The target was replication initiator protein A from Alteromonadales, possibly a single domain of it. Its site consisted of β-strands and neighbouring loops, approached by a 94-residue minibinder. All structures and effects on binding were computed rather than measured, and may be mistaken.

Target sequence: MALSHSNIEIITKCPIEERTIGSYPAFLIDPCILPLKKLEICTVEGFGKYKTVMLSSPQILPHGHYARLIIAHLTTQISRRPELPSYVIAKSVSDLFQQITGQDSISGGTYANFLLSLERVFDTTFTVVPTNKSKDKMRRRGFFAEADNLLNSEYGIGHFNAKYKQVLYTPSSSFKALIADDKSIIPIDLRFLQLARAKDIVLAHDLYLYLIRRGYGRERVGFVPWVTLHKDVFPYLEGLALSRFKRRFLHALDFILDCHPRSGISVDKKGKGIVIPPNNYLLRGRGG

Starting binder sequence: MASKKGRYYVTRYPKNAADAERLLDDYMGWLLANRGLTEKDPIGRELKALVERHKAESREVARNSKSPAEAKERLKPLFNRQLSDLLLFIGART

Predicted starting complex, target first:
């Protein structure tokens, strides 16, 4: 079922050109918007410093590990062959599950949860707008020049059709536009996401993506205070007392650092927040 | 009583048209508060007018439904479009 300690070493010591590299949509990070767990709600909105992101559904919103893995898988297909209008993403839905999770076999309960997550992802609409007075800064950070033109069901992730022993994914034009710029995606090690699922640390998904995003294209070491992480980056946890937020955050961070010991990311020496080196893609060691 | 802004808003499915109206008012309050606006501001008055049109639409859908269960199911996709419309409205003007 789960990745072993030796699998962690394989991930961390594999040269970057040999790793399973994928992509994730940057508009879902900072603020991190996807629920960590199932909510009896139809809409969430993150009001961020640079952008506001709303997810809505007439059903249950996508949440947890599978939603994140599915979105990563779909985004990766588009990023690898952006010229295609449609993508054969698997030979069957069970094959899709195996590709996404890295599991060789399927348990009935696990598969049922995956199918629910798949449905929820495809039922979701996204609305992204620039936050007030920050529009120029948002443009410089790169991922949603087209946000002003994106609306309603055109901002769904697309459609899929599983027939003729193929799963065919047709992304919406709006979703493709949202991820077209290299700054509109976050490069990821897909095996890390699978490992985070195996260890059941959902926050580690979003933190990993944030850390990669935070280092992308930067020239200086970044410092991020706890209040920024708590309120602005992970607002779905804003209801926790700060000490409880720190504990959850550090648990996820410790896992990331175990998998990426040369990332260079650390807690500030004064304990005021975290330090994120430039060009610290968690696909590369500090010296590399 | 909602004097402080949050960074993460959640809302639920409307149970009926009256519930949808209350949820729309609540969301309008969230949008305005995070932007330092009130219903007295010109943008706030325009947003209020749009909210009132959305409320009327919710009442219309419920009135034309065969049962409370049908109304509830039809109000869900409508409500999602209404929230998106409100966010895009104020985002374009602020």
């Amino acid at each position: 079922m789960a990745l072993s300690h030796s699998n962690i070493e394989i991930i961390t010591k594999c040269p970057i050109e040999e790793r399973t590299i994928g992509s994730y949509p940057a508009f879902l990070i900072d603020p991190c918007i996807l629920p960590l767990k199932k909510l009896e709600i139809c809409t969430v909105e993150g009001f961020g410093k640079y952008k506001t992101v709303m997810l809505s559904s007439p059903q249950i919103l996508p949440h947890g590990h599978y939603a994140r893995l599915i979105i990563a898988h779909l985004t990766t297909q588009i990023s690898r062959r952006p010229e295609l209008p449609s993508y054969v993403i698997a030979k069957s839905v069970s094959d899709l599950f195996q590709q996404i999770t890295g599991q060789d076999s399927i348990s009935g309960g696990t598969y049922a949860n995956f199918l629910l997550s798949l449905e929820r992802v495809f039922d979701t609409t996204f609305t992204v707008v620039p936050t007030n007075k920050s529009k120029d800064k948002m443009r410089r950070r790169g991922f949603f020049a087209e946000a002003d033109n994106l609306l309603n069901s055109e901002y769904g992730i697309g459609h899929f059709n599983a027939k003729y022993k193929q799963v065919l994914y047709t992304p919406s034009s709006s979703f493709k536009a949202l991820i077209a710029d290299d700054k509109s995606i976050i490069p990821i090690d897909l095996r890390f996401l699978q490992l985070a699922r195996a260890k059941d640390i959902v926050l580690a998904h979003d933190l990993y993506l944030y850390l990669i995003r935070r280092g992308y294209g930067r020239e200086r070491v970044g410092f991020v205070p706890w209040v920024t992480l708590h309120k602005d980056v992970f607002p779905y946890l804003e209801g926790l007392a700060l000490s409880r937020f720190k504990r959850r955050f550090l648990h996820a961070l410790d896992f990331i650092l175990d998998c990426h010991p040369r990332s260079g990311i650390s807690v500030d020496k004064k304990g005021k927040g975290i330090v994120i080196p430039p060009n610290n893609y968690l696909l590369r060691g500090r010296g590399g | 009583m909602a004097s402080k802004k949050g960074r993460y808003y959640v809302t639920r499915y409307p149970k009926n048209a009256a519930d949808a109206e209350r949820l729309l008012d609540d969301y309008m309050g969230w949008l305005l508060a995070n932007r330092g606006l009130t219903e007295k501001d010109p943008i706030g008055r325009e947003l209020k007018a749009l909210v009132e049109r959305h409320k009327a639409e919710s009442r219309e859908v419920a009135r034309n439904s065969k049962s409370p269960a049908e109304a509830k199911e039809r109000l869900k996709p409508l409500f999602n479009r209404q929230l998106s419309d409100l966010l895009l409205f104020i985002g374009a003007r602020t």

Initially, the binder's strand paired through Tyr9 and Thr11 with the target strand around Thr43. Its first helix lay against target Glu45 and Phe47, and its third covered target Met54, Thr127 and Val129. All mutations were in the binder, each trial building on the best design so far.

In trial 1, Leu31→His + Leu87→Asn + Thr94→Ser was predicted to impair binding severely. Leu87 had packed against target Glu45, Thr52, Met54, Thr127 and Val129, whereas polar Asn87 touched only Met54. His31 hydrogen-bonded to target Glu45, but binder Tyr27 lost that bond. Uncovering a partly nonpolar patch may have been the main cost.

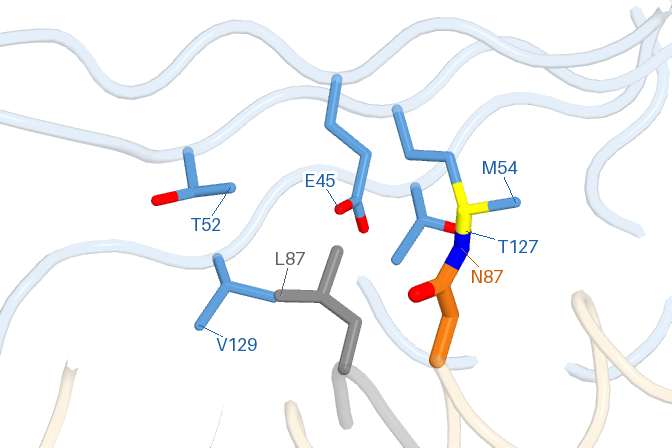
Leu87→Asn beside target Met54, Thr127 and Val129, with the old side chain gray, the new one orange and target residues blue. Throughout, dashed lines are the polar contacts of just the one model drawn; the description keeps to bonds found in a majority of the models.

Trial 2, Tyr13→Lys, increased predicted affinity. The tyrosine had rested on target Ile41, Cys42 and Pro58. Lysine kept the Cys42 contact and hydrogen-bonded to the backbone of target Ser57 and Gln59, suggesting that this loop suited a flexible donor able to reach its carbonyls. This became the best design so far.

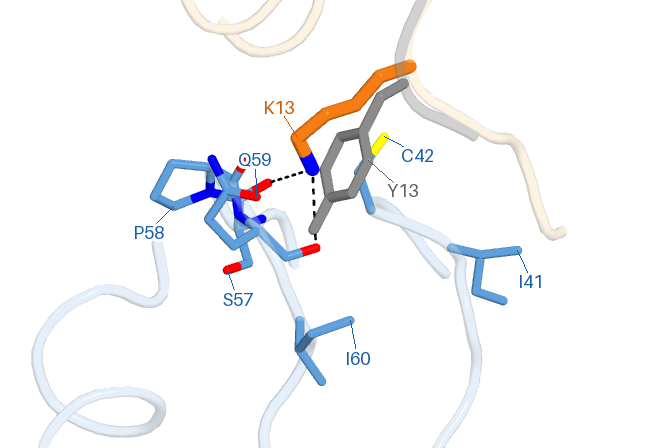
Tyr13→Lys beside target Cys42, Ser57, Pro58 and Gln59.

With Arg12→Lys + Trp30→Phe + Arg35→Lys in trial 3, the modelled interface deteriorated sharply. Phe30 retained tryptophan's contact with target Phe47 but not with Glu45, and Lys35 lost arginine's packing on Phe47. Position 12 remained peripheral. Although conservative, the mutations together seemed to leave this edge of the site less well covered.

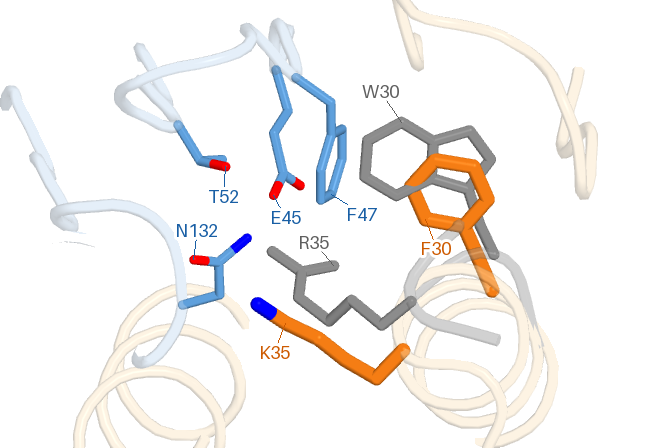
Trp30→Phe and Arg35→Lys near target Glu45 and Phe47.

In trial 4, Tyr27→Asn + Leu83→Ala + Ser84→Asp had a strongly negative predicted effect, and the binder could not be placed reliably. Tyr27 had hydrogen-bonded to target Glu45, Leu83 had covered target Thr43 and Met54, and Ser84 had bonded to target Thr127 beside Glu154. Lost packing and repulsion between Asp84 and Glu154 were plausible but unresolved causes.

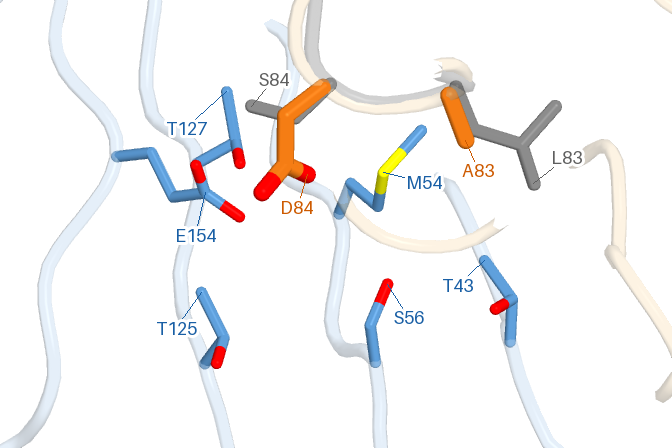
Ser84→Asp and Leu83→Ala overlaid on the earlier pose, near target Thr43, Met54, Thr127 and Glu154.

Trial 5, Thr11→Met + Arg35→Phe + Leu87→Phe, was predicted to destabilize the complex greatly. Each new residue kept its predecessor's partners, but binder Val10, Asn80 and Leu83 lost packing on target Val44, Ser56 and Met54, respectively. Added bulk at positions 11 and 87 may have pried neighbouring surfaces apart.

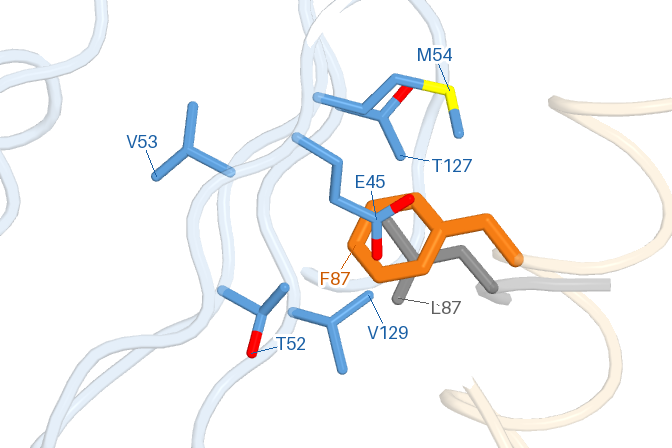
Leu87→Phe among target Glu45, Thr52, Met54, Thr127 and Val129.

Gly91→Ser, in trial 6, left predicted affinity essentially unchanged. Glycine had only grazed the target, and serine added packing on target Val129. This rim position apparently tolerated a small side chain without profiting from it, and the mutation was not retained.

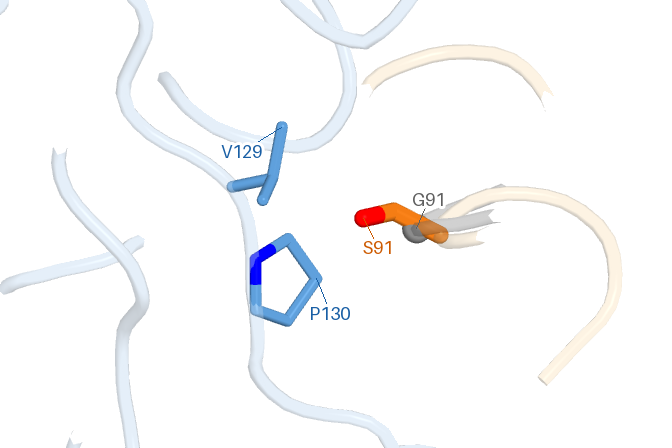
Gly91→Ser beside target Val129 and Pro130.

In trial 7, Tyr8→Trp + Arg81→Lys + Leu87→Phe greatly decreased predicted affinity. Trp8 preserved the packing around target Val44, Pro235 and Tyr236 but lost tyrosine's hydrogen bond to the target Ile33 backbone. Position 81 stayed marginal. Phe87 additionally reached target Val53, while binder Asn80 and Ser84 lost their bonds to target Thr43 and Thr127, perhaps because the ring displaced their helix.

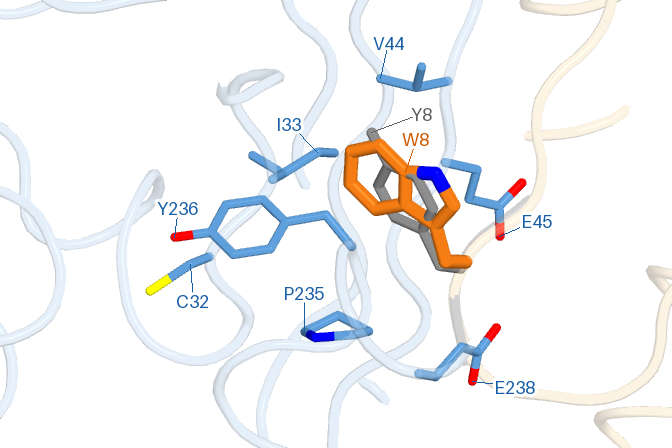
Tyr8→Trp among target Ile33, Val44, Pro235 and Tyr236.

For Lys13→Tyr + Leu83→Val + Leu87→Met in trial 8, the predicted effect was strongly negative. Tyr13 bonded to the backbone of target Ser57 but not Gln59, and the shorter Val83 no longer reached target Thr43. Met87 kept all of leucine's partners, yet binder Asn80 lost contact with target Thr43 and Ser56. Beyond reversing trial 2, the combination probably loosened the third helix.

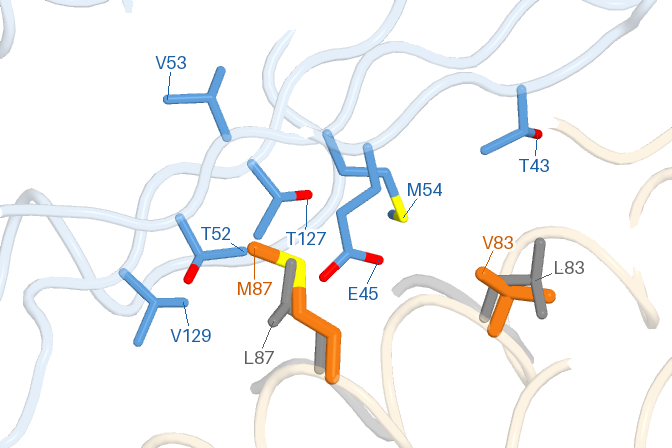
Leu87→Met and Leu83→Val near target Thr43, Met54, Thr127 and Val129.

Trial 9, Lys76→Arg + Leu87→His + Ala92→Lys, was predicted to impair binding severely. Positions 76 and 92 hardly met the target before or after. His87 kept leucine's packing and added hydrogen bonds to target Glu45 and Thr52, while binder Asn80 switched its bond from target Thr43 to Ser56. The new bonds may not have repaid the cost of burying a polar ring.

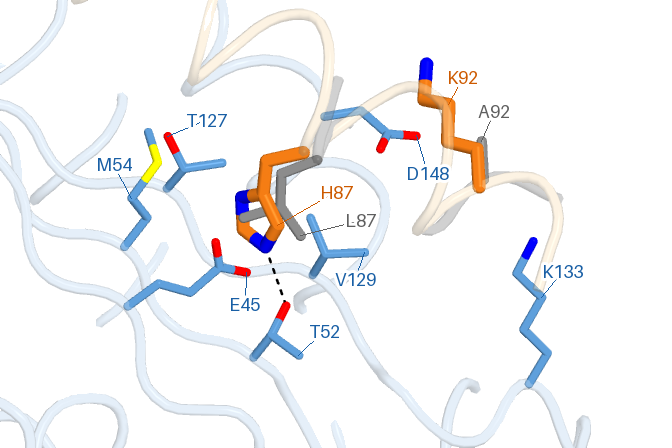
Leu87→His and Ala92→Lys near target Glu45, Thr52, Val129 and Lys133.

In trial 10, Tyr8→Phe + Lys13→Glu + Ser84→Asp was predicted to destabilize the complex greatly, and no dependable binding arrangement emerged. The mutations removed the hydroxyl that had bonded to target Ile33, replaced the donor facing target Ser57 and Gln59 with a carboxylate, and again introduced an acid near target Glu154. Any of these could have contributed.

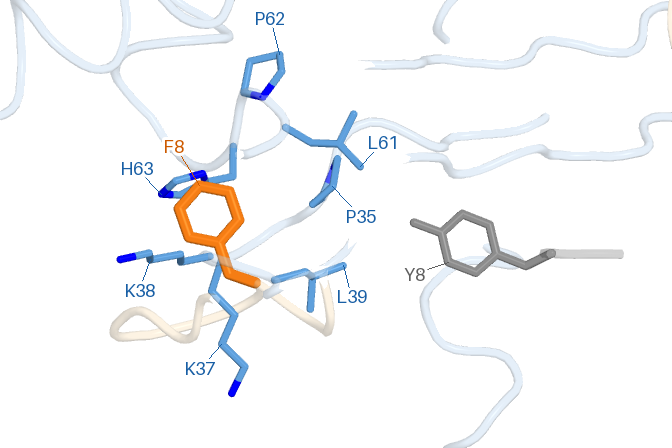
Tyr8→Phe overlaid on the earlier pose, with target Pro35, Lys37, Leu39 and Pro62 among the residues drawn.

The mutations of trial 11, Val10→Met + Thr11→Val + Leu88→His, decreased predicted affinity. The strand pairing slipped: Val11 paired with target Ile41 instead of Cys42 and Thr43, and Met10 moved from target Ile41 and Val44 to Leu39. His88 also gave up leucine's packing on target Thr127. The two disturbances could not be weighed separately.

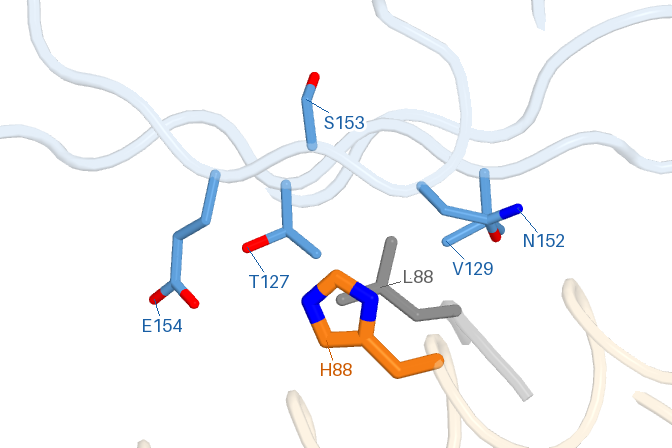
Leu88→His near target Thr127, Val129 and Asn152.

With Arg7→Ala + Val10→Ile + Arg35→Gln in trial 12, the modelled interface deteriorated markedly. Arg7 had formed a salt bridge with target Asp232 and paired with the target Phe47 backbone, whereas Ala7 merely touched target Val44 and Pro235. The binder shifted, with Ile10 pairing with target Glu40 and Ile41, Gln35 leaving target Phe47, and binder Tyr8 losing much of its packing. Removal of a charged anchor may have contributed.

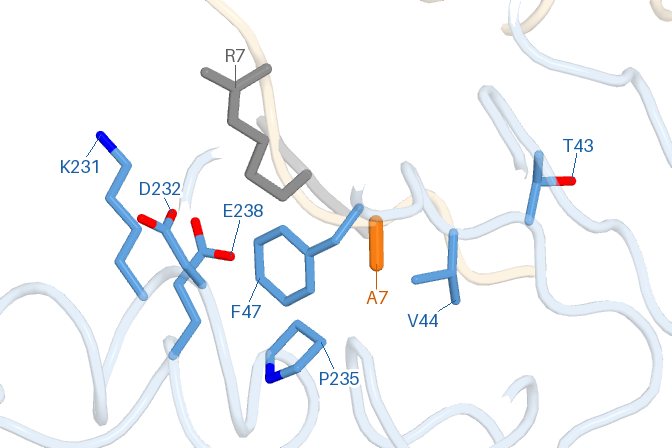
Arg7→Ala near target Val44, Phe47, Asp232 and Pro235.

Leu88→Tyr alone, in trial 13, had a negative predicted effect. Leucine had packed on target Thr127, Asn152 and Ser153. Tyrosine contacted Val129 and Asn152 instead, and binder Asn80 lost its bond to the target Ser57 backbone. Like histidine, this ring seemed a poorer fit against Thr127.

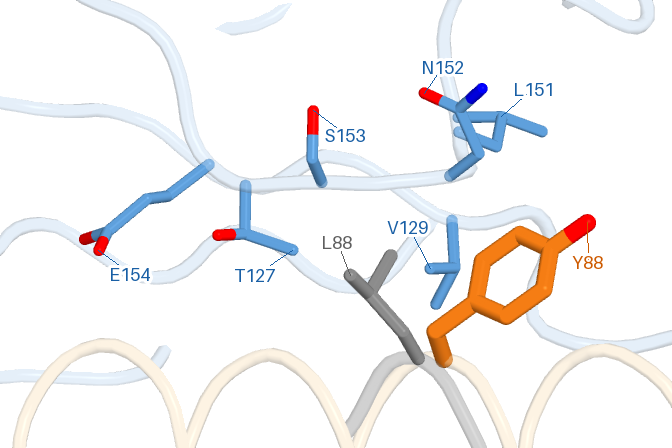
Leu88→Tyr near target Thr127, Val129, Asn152 and Ser153.

Trial 14, Arg12→Leu, was predicted to impair binding. Arginine had only brushed target Cys42, and leucine only brushed target Glu40, so the contacts did not explain the loss.

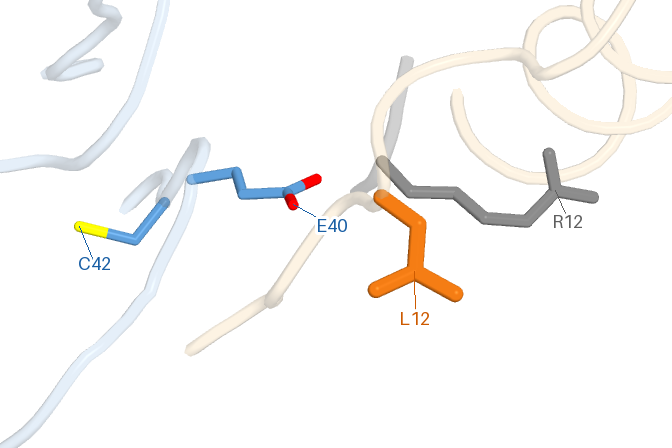
Arg12→Leu near target Glu40 and Cys42.

In trial 15, Leu88→Asp decreased predicted affinity sharply. Aspartate scarcely reached leucine's former partners, and binder Tyr27 and Leu87 both lost contact with target Met54. A short, charged side chain presumably could not replace the nonpolar packing that seated the helix.

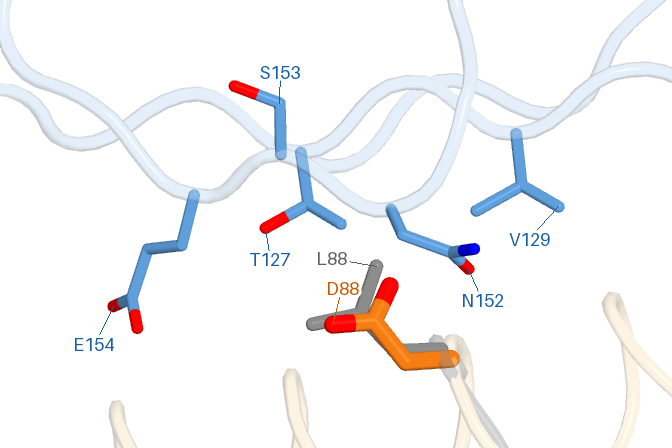
Leu88→Asp near target Thr127, Asn152, Ser153 and Glu154.

In trial 16, Arg7→Lys + Tyr8→Arg + Lys13→His was predicted to improve binding. The strand slid by two residues, pairing Lys7, Tyr9 and Thr11 with target Glu45, Thr43 and Ile41. Lys7 packed on target Asp232 without arginine's salt bridge, and Arg8 lost target Ile33 but still covered Val44, Pro235 and Tyr236. His13 kept the bond to target Ser57, lost that to Gln59, and gained bonds to Glu40 and packing on Ile41 and Pro58. Because a similar slip had accompanied a loss in trial 11, the gain probably depended on side chains suited to the new alignment, although none was tested alone. All three mutations were retained.

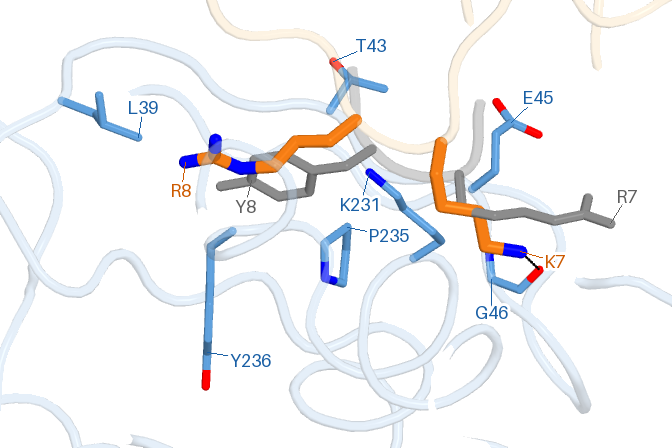
Tyr8→Arg and Arg7→Lys near target Glu45, Gly46, Pro235 and Tyr236.

This design was the best overall, with a confidently modelled interface and much higher predicted affinity than the start, from which it differed by Arg7→Lys + Tyr8→Arg + Tyr13→His. In its shifted position, binder Arg35 and Asp85 formed salt bridges with target Glu45 and Arg140, respectively.

Final binder sequence: MASKKGKRYVTRHPKNAADAERLLDDYMGWLLANRGLTEKDPIGRELKALVERHKAESREVARNSKSPAEAKERLKPLFNRQLSDLLLFIGART

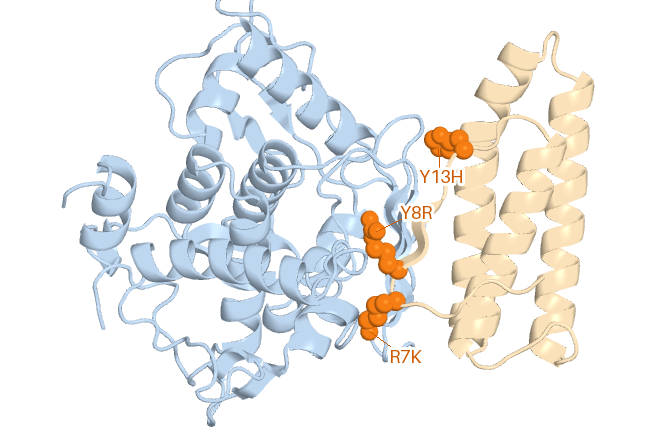
The whole final complex, with the target pale blue, the binder pale orange and side chains differing from the start as orange spheres.

Overall, the predictions favored a binder strand paired along target Ile41 to Glu45, with long basic side chains at binder positions 7 and 8 near target Asp232 and Pro235. At binder position 13, they favored lysine or, in combination, histidine, donating hydrogen bonds to the target loop at Ser57. In the third helix, they favored leucines at 83, 87 and 88 over target Met54, Thr127 and Val129, with Ser84 bonding to Thr127. Binder Tyr27, Trp30 and Arg35 supplied packing and polar partners around target Thr43 and Glu45. The clearest substitutions to avoid, each tested singly before the strand shifted, were aspartate or tyrosine at 88 and leucine at 12. Replacing Leu87, shortening Leu83 and placing an acid at 13 or 84 were also disfavored, but only ever alongside other mutations.